Nanobody variants against a plant MalT-like TPR protein

A glutamate sits on a helix beside a run of largely nonpolar side chains at the modelled binding site of this target, a MalT-like TPR region domain-containing protein from Magnoliopsida. Structures and binding changes alike came from a prediction model and its scoring of the interface, not from laboratory measurement.

Target sequence: MQPPTPPLATGAAALSAPPPPTTTQSPSSASTRTAAGRRQLLVSGLLLAATGGARAAAAAGGRGEGALVGYDGPVVTEAERAASAAVSQRVGEAVGLLELGRELQARGEFPEALASFTRVVREYADLALSEYARVGRALVLYEIGDRDESIAEMEDVSIALKGYPEIHAALAAALYADKHAALLAENQFAIATLLDPHYTDLTYVRDTKHWPPSLVASLHDFITLS

Starting nanobody (VHH), numbered sequentially along the chain: QLQLVESGGGLVQAGGSMRLSCAASGSYDTYAMGWHRQAPGKQRELVAAIRGDFTFLDDSVKGRFTISRDNTKNTVYLQMNSLKVEDTAVYYCARGVRIDYKVRFYWGQGTQVTVSS

Predicted starting complex, target first:
């Protein structure tokens, strides 16, 4: 039973009920990402969905006897193996570009990050992971590009990536600071923080999610209602 | 200290209806309220949220579930209609309250909803 993540940055008693087994980390065994927190959850979810296409080609319940020990599904032809390998390579290339964009963003190399995310969005639009590249692109566009374009992309992705707290938090910040739409910003932030309470903490978006400085400042203005 | 008490769960046949309630003890500046669920072996997901007149429903429950509140009873409701076996989960209410420019979240203990075919 996995209740929501415990509240962050509270001045009062944190939990009124037995704490859930929820951690700040993904419950999947992501030891390499334990320091990354919610970023690992988002990447793992995307990677599993994207690479699941190649692995899911063998349908979980369809595994039967065959040439492999314990496998009893259909015999895999050489052409099917080659097609599966090509899909895996293409997914690997898209993941590599997405991770490169995130690394460049974390280093503050925003034009290069934008280019990497844009490649994923344009060349891998058929992969579900491209929506996460759109998140990265929207954040970088907010810093170095057209803010109206950034916000429009945030709105689009918030519909496509249902239940993705980062985009709702980013949209709240941008709607407040740049559209002066305080009510709409509060509605988005309610979704974000119900999904992931870490977004009430500016150090999380700055230090863990590596948000560009302009978006961090906009979230700060929103949280303090200044 | 804010305490959340869920009620209304139980066993129901597919196609049936059920209403969950979550009452809060105490008076706080409420920021947002919501319902999460966690099915066996799955991650928790946000099912519904409400803030003022704004409501959010996950796509898997749109048209079947409705979230509402009664401020005089300090209670949030989840009306679940046309229930499906895949709606079987432990349902948790959540409430975010504003304290000193921060939003602090509280969760209920959870109530089991079991939908039989």
């Amino acid at each position: 039973m996995q209740p929501p993540t415990p509240p962050l940055a509270t001045g009062a008693a944190a939990l009124s009920a037995p704490p859930p087994p929820t951690t700040t980390q993904s419950p999947s065994s992501a030891s390499t990402r334990t320091a990354a927190g919610r970023r690992q959850l988002l990447v793992s979810g995307l990677l599993l969905a994207a690479t699941g296409g190649a692995r899911a080609a063998a349908a979980a319940g369809g595994r039967g006897e065959g040439a492999l020990v314990g496998y009893d599904g259909p015999v895999v032809t050489e052409a099917e193996r080659a097609a599966s390998a090509a899909v895996s390579q293409r997914v690997g290339e898209a993941v590599g570009l997405l991770e490169l964009g995130r690394e460049l963003q974390a280093r503050g190399e925003f034009p290069e990050a934008l280019a990497s995310f844009t490649r994923v969005v344009r060349e891998y639009a058929d992969l579900a992971l491209s929506e996460y590249a759109r998140v990265g692109r929207a954040l970088v566009l907010y810093e170095i590009g057209d803010r109206d374009e950034s916000i429009a992309e945030m709105e689009d992705v918030s519909i496509a990536l249902k239940g993705y707290p980062e985009i709702h938090a980013a949209l709240a910040a941008a709607l407040y600071a740049d559209k002066h739409a305080a009510l709409l910003a509060e509605n988005q932030f309610a979704i974000a923080t119900l999904l992931d309470p870490h977004y009430t903490d500016l150090t999380y978006v700055r230090d863990t999610k590596h948000w560009p400085p302009s978006l961090v400042a906009s979230l700060h203005d929103f949280i303090t209602l200044s | 200290q804010l305490q959340l008490v869920e009620s209304g769960g139980g066993l129901v046949q597919a196609g049936g209806s059920m209403r969950l309630s979550c009452a809060a003890s105490g008076s706080y500046d409420t920021y947002a309220m919501g319902w999460h669920r966690q099915a066996p072996g799955k991650q928790r997901e946000l099912v519904a949220a409400i803030r003022g007149d704004f409501t959010f429903l996950d796509d898997s429950v749109k048209g079947r579930f409705t979230i509402s509140r009664d401020n005089t009873k300090n209670t949030v409701y989840l009306q679940m209609n046309s229930l499906k076996v895949e709606d079987t989960a432990v349902y948790y209410c959540a409430r975010g309250v504003r304290i000193d420019y921060k939003v602090r979240f509280y969760w209920g203990q959870g109530t089991q909803v079991t939908v039989s075919s």

In the starting model, that glutamate, target Glu186, formed hydrogen bonds with binder Tyr31 and a salt bridge with binder Arg98. The binder's CDR2 residues Arg51, Phe54 and Phe56 lay along target Glu186, Asn187, Ala190 and Ile191, while its CDR3 residue Phe105 and framework residues His36 and Leu46 gathered around target Leu194. Each mutant was compared with the parent, meaning the best design up to that point.

F54K+R104K had far lower predicted affinity than the starting design. Binder Phe54 had rested against target Asn187 and Ile191, whereas Arg104 in CDR3 only grazed target Thr10. The mutant could not be placed reliably. Putting a charge where a ring had met isoleucine was a plausible cause, although the swaps were not separated.

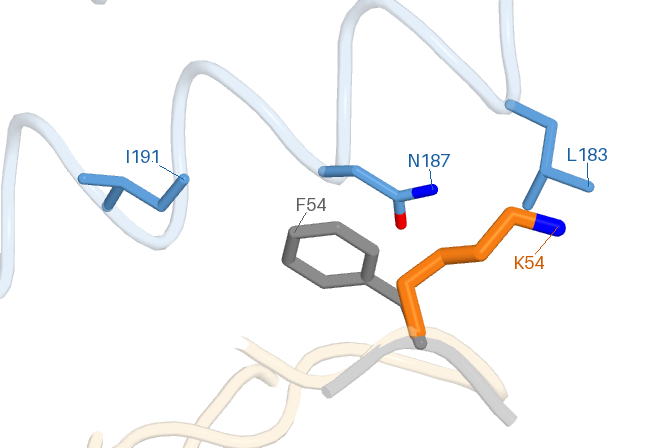
F54K overlaid on the parent's pose near target Leu183, Asn187 and Ile191, with the old side chain gray, the new one orange and target residues blue. Here and below, any dashes link polar atoms that lie close in one sampled model; the text counts only contacts that most of the models share.

With K102L+V103P in CDR3, predicted binding was much weaker. Binder Lys102 had made no consistent contact and Val103 only brushed target Thr200, so lost contacts did not explain why no dependable pose emerged. Proline may have distorted the loop by restricting its backbone.

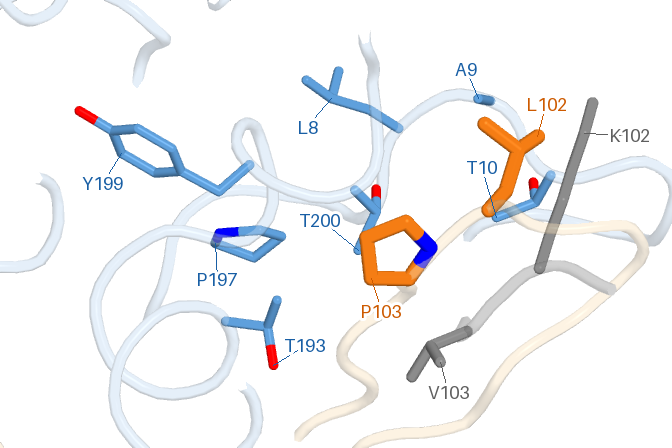
K102L+V103P overlaid on the parent's pose near target Thr10, Thr193, Pro197 and Thr200.

F105Y was far inferior by the score. Binder Phe105 had nestled against target Thr193, Leu194 and Pro197, and one added hydroxyl left the model unable to settle on a complex. This mostly nonpolar patch probably offered the hydroxyl too little room or no hydrogen-bond partner.

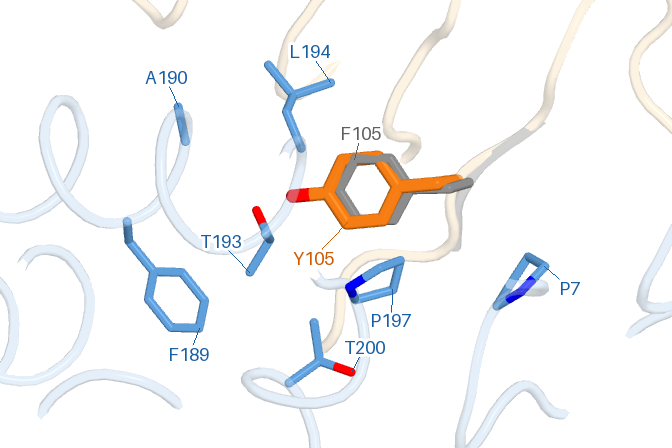
F105Y overlaid on the parent's pose beside target Thr193, Leu194 and Pro197.

Y31F in CDR1 gave higher predicted affinity and became the parent. The ring stayed against target Phe189 and Ala190 but gave up its hydrogen bonds to the side chain and backbone of target Glu186. As the pose shifted, binder Arg51 exchanged a hydrogen bond to target Asn187 for a salt bridge to Glu186. Target Lys162 also gained packing from binder Phe56 and a hydrogen bond from the backbone of binder Leu57. Removing the hydroxyl apparently allowed an arrangement worth more than the bonds it cost.

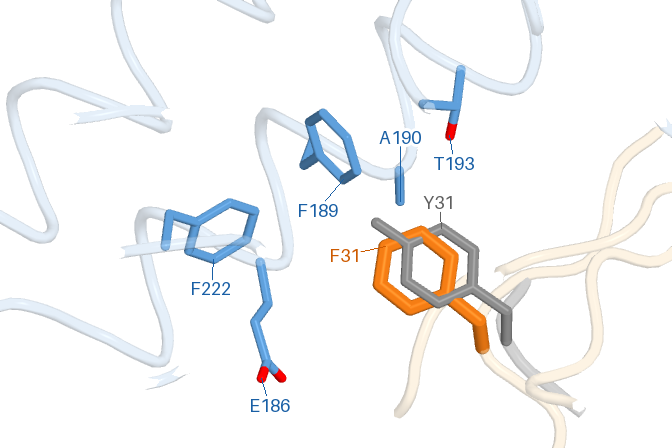
Y31F beside target Glu186, Phe189 and Ala190.

Predicted binding was weaker for F54Y in CDR2. The pose moved, but tyrosine still lay against target Asn187 and Ile191, as phenylalanine had. The contacts therefore did not explain the decline, though a more polar ring may have suited the isoleucine less well.

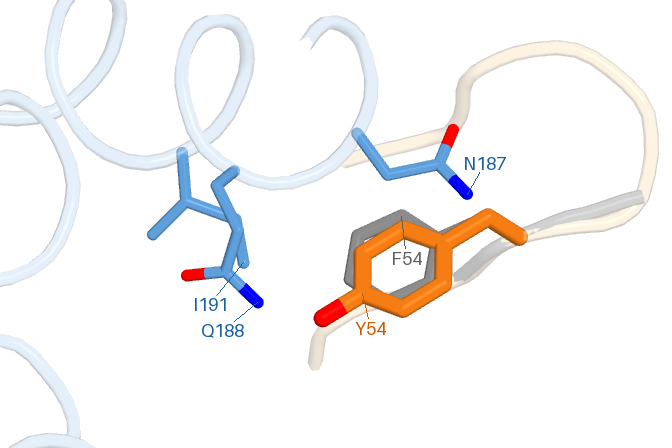
F54Y near target Asn187, Gln188 and Ile191, with the parent overlaid on the new pose.

R51N+R98K lowered predicted affinity sharply. Both binder arginines had formed salt bridges with target Glu186, and the mutant had no trustworthy pose. Asparagine is short and neutral, while lysine keeps the charge but lacks arginine's broad hydrogen-bonding group, so either swap could have disturbed the pairing.

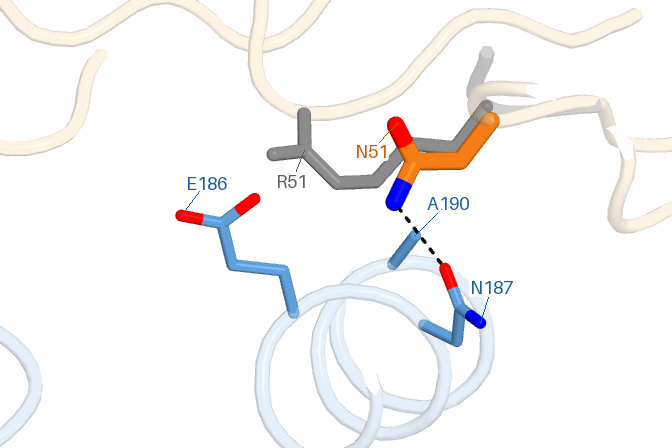
R51N beside target Glu186, Asn187 and Ala190.

The single CDR2 swap F56Y made predicted binding much weaker. Binder Phe56 had spanned target Lys162 and Ile191, but tyrosine merely skimmed target Gly163, and the backbone bond from binder Leu57 to Lys162 disappeared. In the shifted pose, new contacts from binder Arg98 to the target Ile223 backbone and from binder Val103 to target Thr200 did not compensate. The hydroxyl seemed to dislodge the ring from its seat.

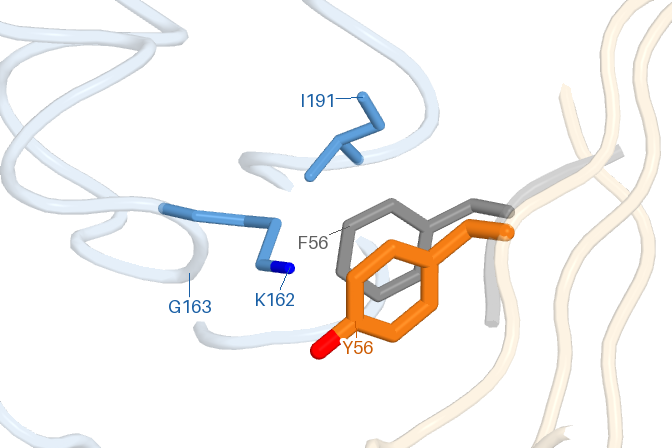
F56Y beside target Lys162, Gly163 and Ile191.

By the score, A49R+R51K in CDR2 was greatly inferior. Binder Ala49 had sat at the fringe of target Leu194, while Arg51 had lain over target Glu186 and Ala190 and paired with the acid. No reliable complex was obtained. A bulky, charged arginine may have crowded the leucine, but its effect could not be distinguished from that of the lysine.

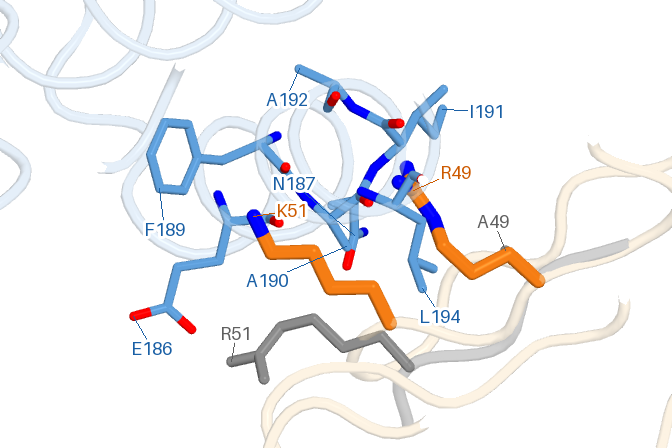
A49R+R51K overlaid on the parent's pose near target Glu186, Ala190 and Leu194.

For R51M+R104K, predicted affinity was far lower, and the binder's placement was uncertain. Methionine could not reproduce the salt bridge from binder Arg51 to target Glu186, a reasonable explanation. However, binder Arg104 had leaned on target Leu15 in this parent, so its replacement may also have mattered.

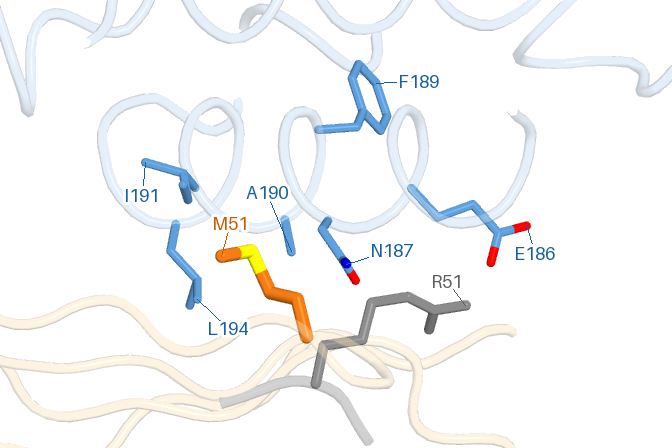
R51M overlaid on the parent's pose near target Glu186, Asn187 and Ala190.

F105A produced much weaker predicted binding. Alanine removed the binder ring that had covered target Thr193, Leu194 and Pro197, and no convincing pose remained. Together with the tyrosine result, this suggested that the patch needed a side chain both large and nonpolar.

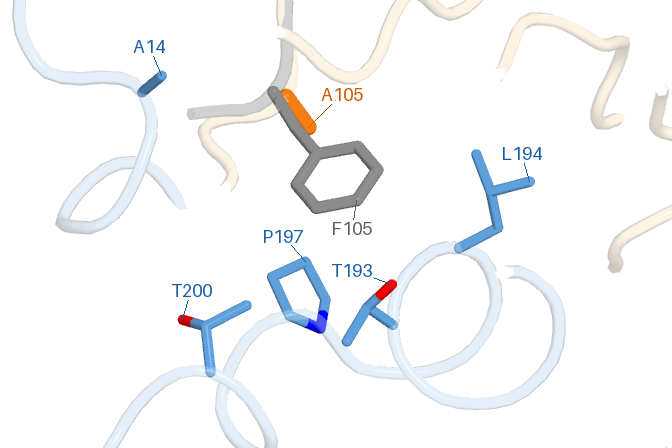
F105A overlaid on the parent's pose beside target Thr193, Leu194 and Pro197.

R51K+F56Y was inferior to the parent by the score. In a shifted pose, binder Lys51 kept the salt bridge to target Glu186 and added a hydrogen bond to target Asn187, while binder Tyr56 held on to target Lys162 but lost Ile191. The penalty was smaller than for F56Y alone, implying that lysine was workable at position 51 in this setting and partly offset the tyrosine.

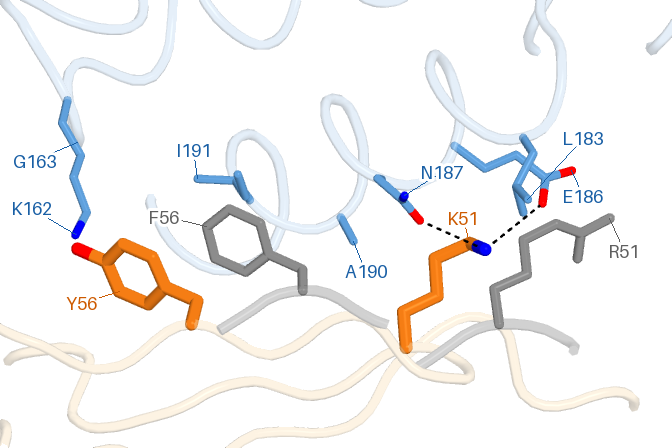
R51K+F56Y near target Lys162, Glu186, Asn187 and Ile191.

The CDR3 pair R98W+F105M had far lower predicted affinity. Tryptophan removed a charge that had paired with target Glu186, and methionine put a flexible chain where a flat ring had met target Thr193, Leu194 and Pro197. Either loss might have accounted for the lack of a well-defined complex.

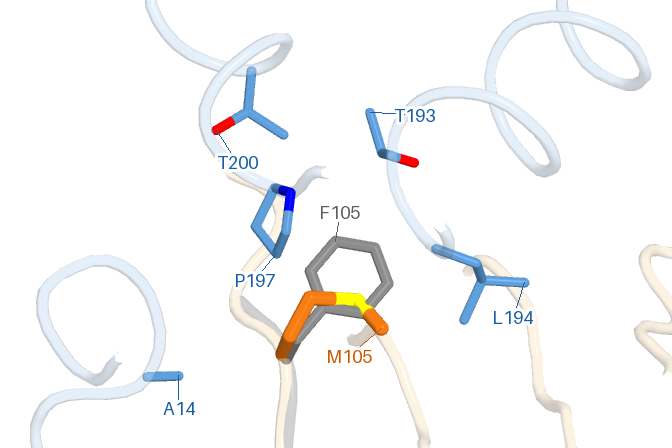
F105M overlaid on the parent's pose beside target Thr193, Leu194 and Pro197.

Predicted binding was far weaker with R104N+Y106W, also in CDR3. Binder position 104 lost its contact with target Leu15, and position 106 had no stable partner before or after. The binder shifted, bringing its Arg98 to target Ile223 and Leu225 and its Val103 to target Phe189. Meanwhile, binder Phe56 left target Ile191 and binder Leu57 lost its bond to target Lys162, so the harm may have been indirect.

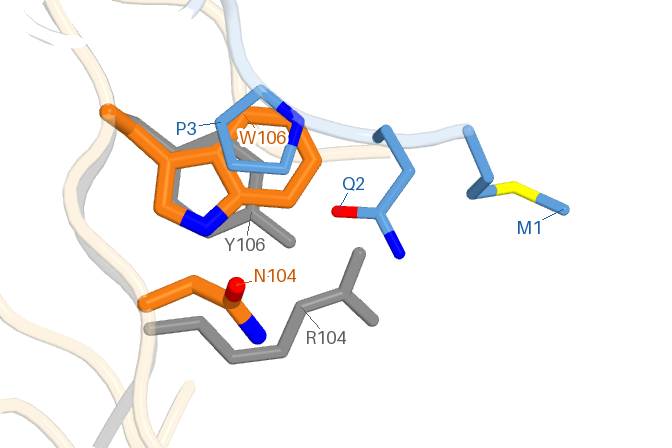
R104N+Y106W near target Met1, Gln2 and Pro3, with the parent overlaid on the new pose.

M33D in CDR1 was superior by the score and was carried forward with Y31F. Both methionine and aspartate made only glancing contact with target Leu194. The pose shifted and binder Arg51 came away from target Ala190, leaving no evident reason for the gain among the contacts.

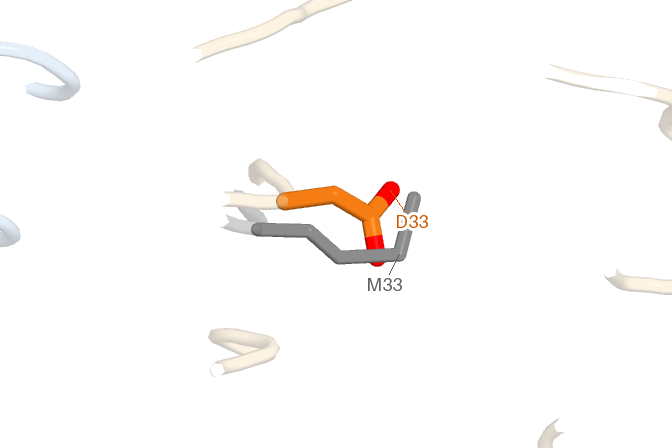
M33D, with no target residue near enough to be drawn.

Against this new parent, D33V+R51Y showed much lower predicted affinity. Binder position 33 remained peripheral, but Tyr51 lay on target Ala190 and Ile191 instead of pairing with Glu186. Binder Phe54 and Phe56 both lost Ile191, and Phe56 also lost target Lys162, while binder Ala32 and Arg98 found new contacts. Tyrosine may have displaced the neighboring rings, although removing the favorable aspartate could have contributed too.

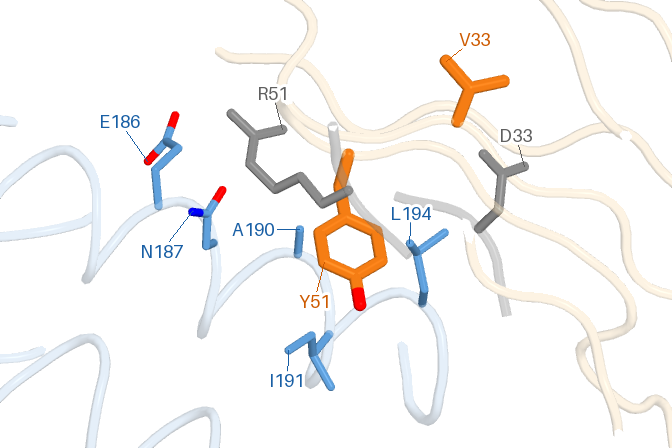
D33V+R51Y near target Glu186, Ala190, Ile191 and Leu194.

F31Y+R51K weakened predicted binding greatly. Binder Lys51 preserved the salt bridge to target Glu186, but the restored Tyr31 kept only target Ala190, losing Phe189. The altered pose also broke the bond from binder Leu57 to target Lys162, while binder Trp107 reached target Pro19. This agreed with the earlier preference for phenylalanine at position 31 without isolating it.

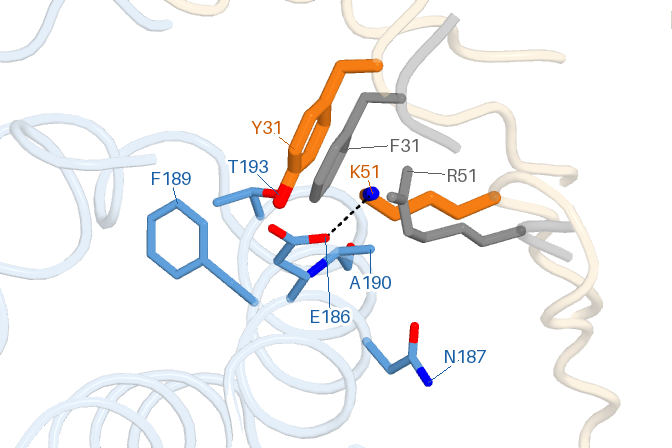
F31Y+R51K beside target Glu186, Phe189 and Ala190.

L57Y+V103L gave stronger predicted binding, and both swaps were kept. Tyr57 in CDR2 retained the backbone hydrogen bond to target Lys162. Where binder Val103 had scarcely reached target Thr200, Leu103 settled against both Thr200 and target Phe189 in an adjusted pose. The longer nonpolar side chain was a plausible source of the gain, but neither swap was tested alone.

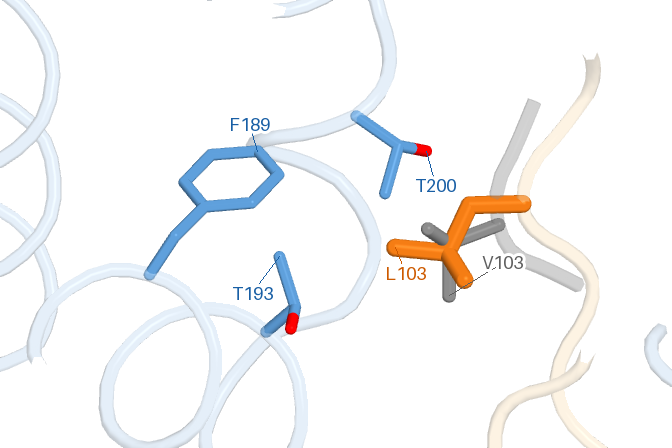
V103L near target Phe189, Thr193 and Thr200, with the parent overlaid on the new pose.

The highest-ranked design of the series was Y31F+M33D+L57Y+V103L. Its predicted affinity was far higher than that of the start, and its interface was modelled with confidence.

Final sequence: QLQLVESGGGLVQAGGSMRLSCAASGSYDTFADGWHRQAPGKQRELVAAIRGDFTFYDDSVKGRFTISRDNTKNTVYLQMNSLKVEDTAVYYCARGVRIDYKLRFYWGQGTQVTVSS

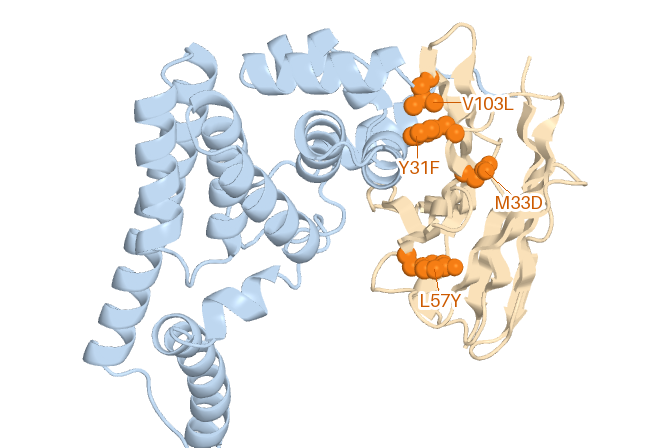
The whole final complex, with the target pale blue, the binder pale orange and side chains that differ from the start shown as orange spheres.

Overall, the predictions favored nonpolar binder side chains along the target's helical surface: Phe31 on target Phe189 and Ala190, Phe54 and Phe56 around target Ile191, and Phe105 on target Thr193, Leu194 and Pro197. They also favored binder Asp33, for unclear reasons, and Leu103 together with Tyr57. The best model kept a positive charge at binder position 51 facing target Glu186, whereas the earlier salt bridge from binder Arg98 was not among its contacts. It held target Lys162 through the backbone of binder Tyr57 and a salt bridge from binder Asp59, and target Leu194 through binder His36 and Leu46, although those framework positions were never varied. The predictions argued against tyrosine at any of the four phenylalanine positions and against shrinking Phe105 to alanine. With less certainty, because the swaps came in pairs, they also disfavored a neutral residue at binder position 51, a positive charge at 49 or 54, and proline at 103.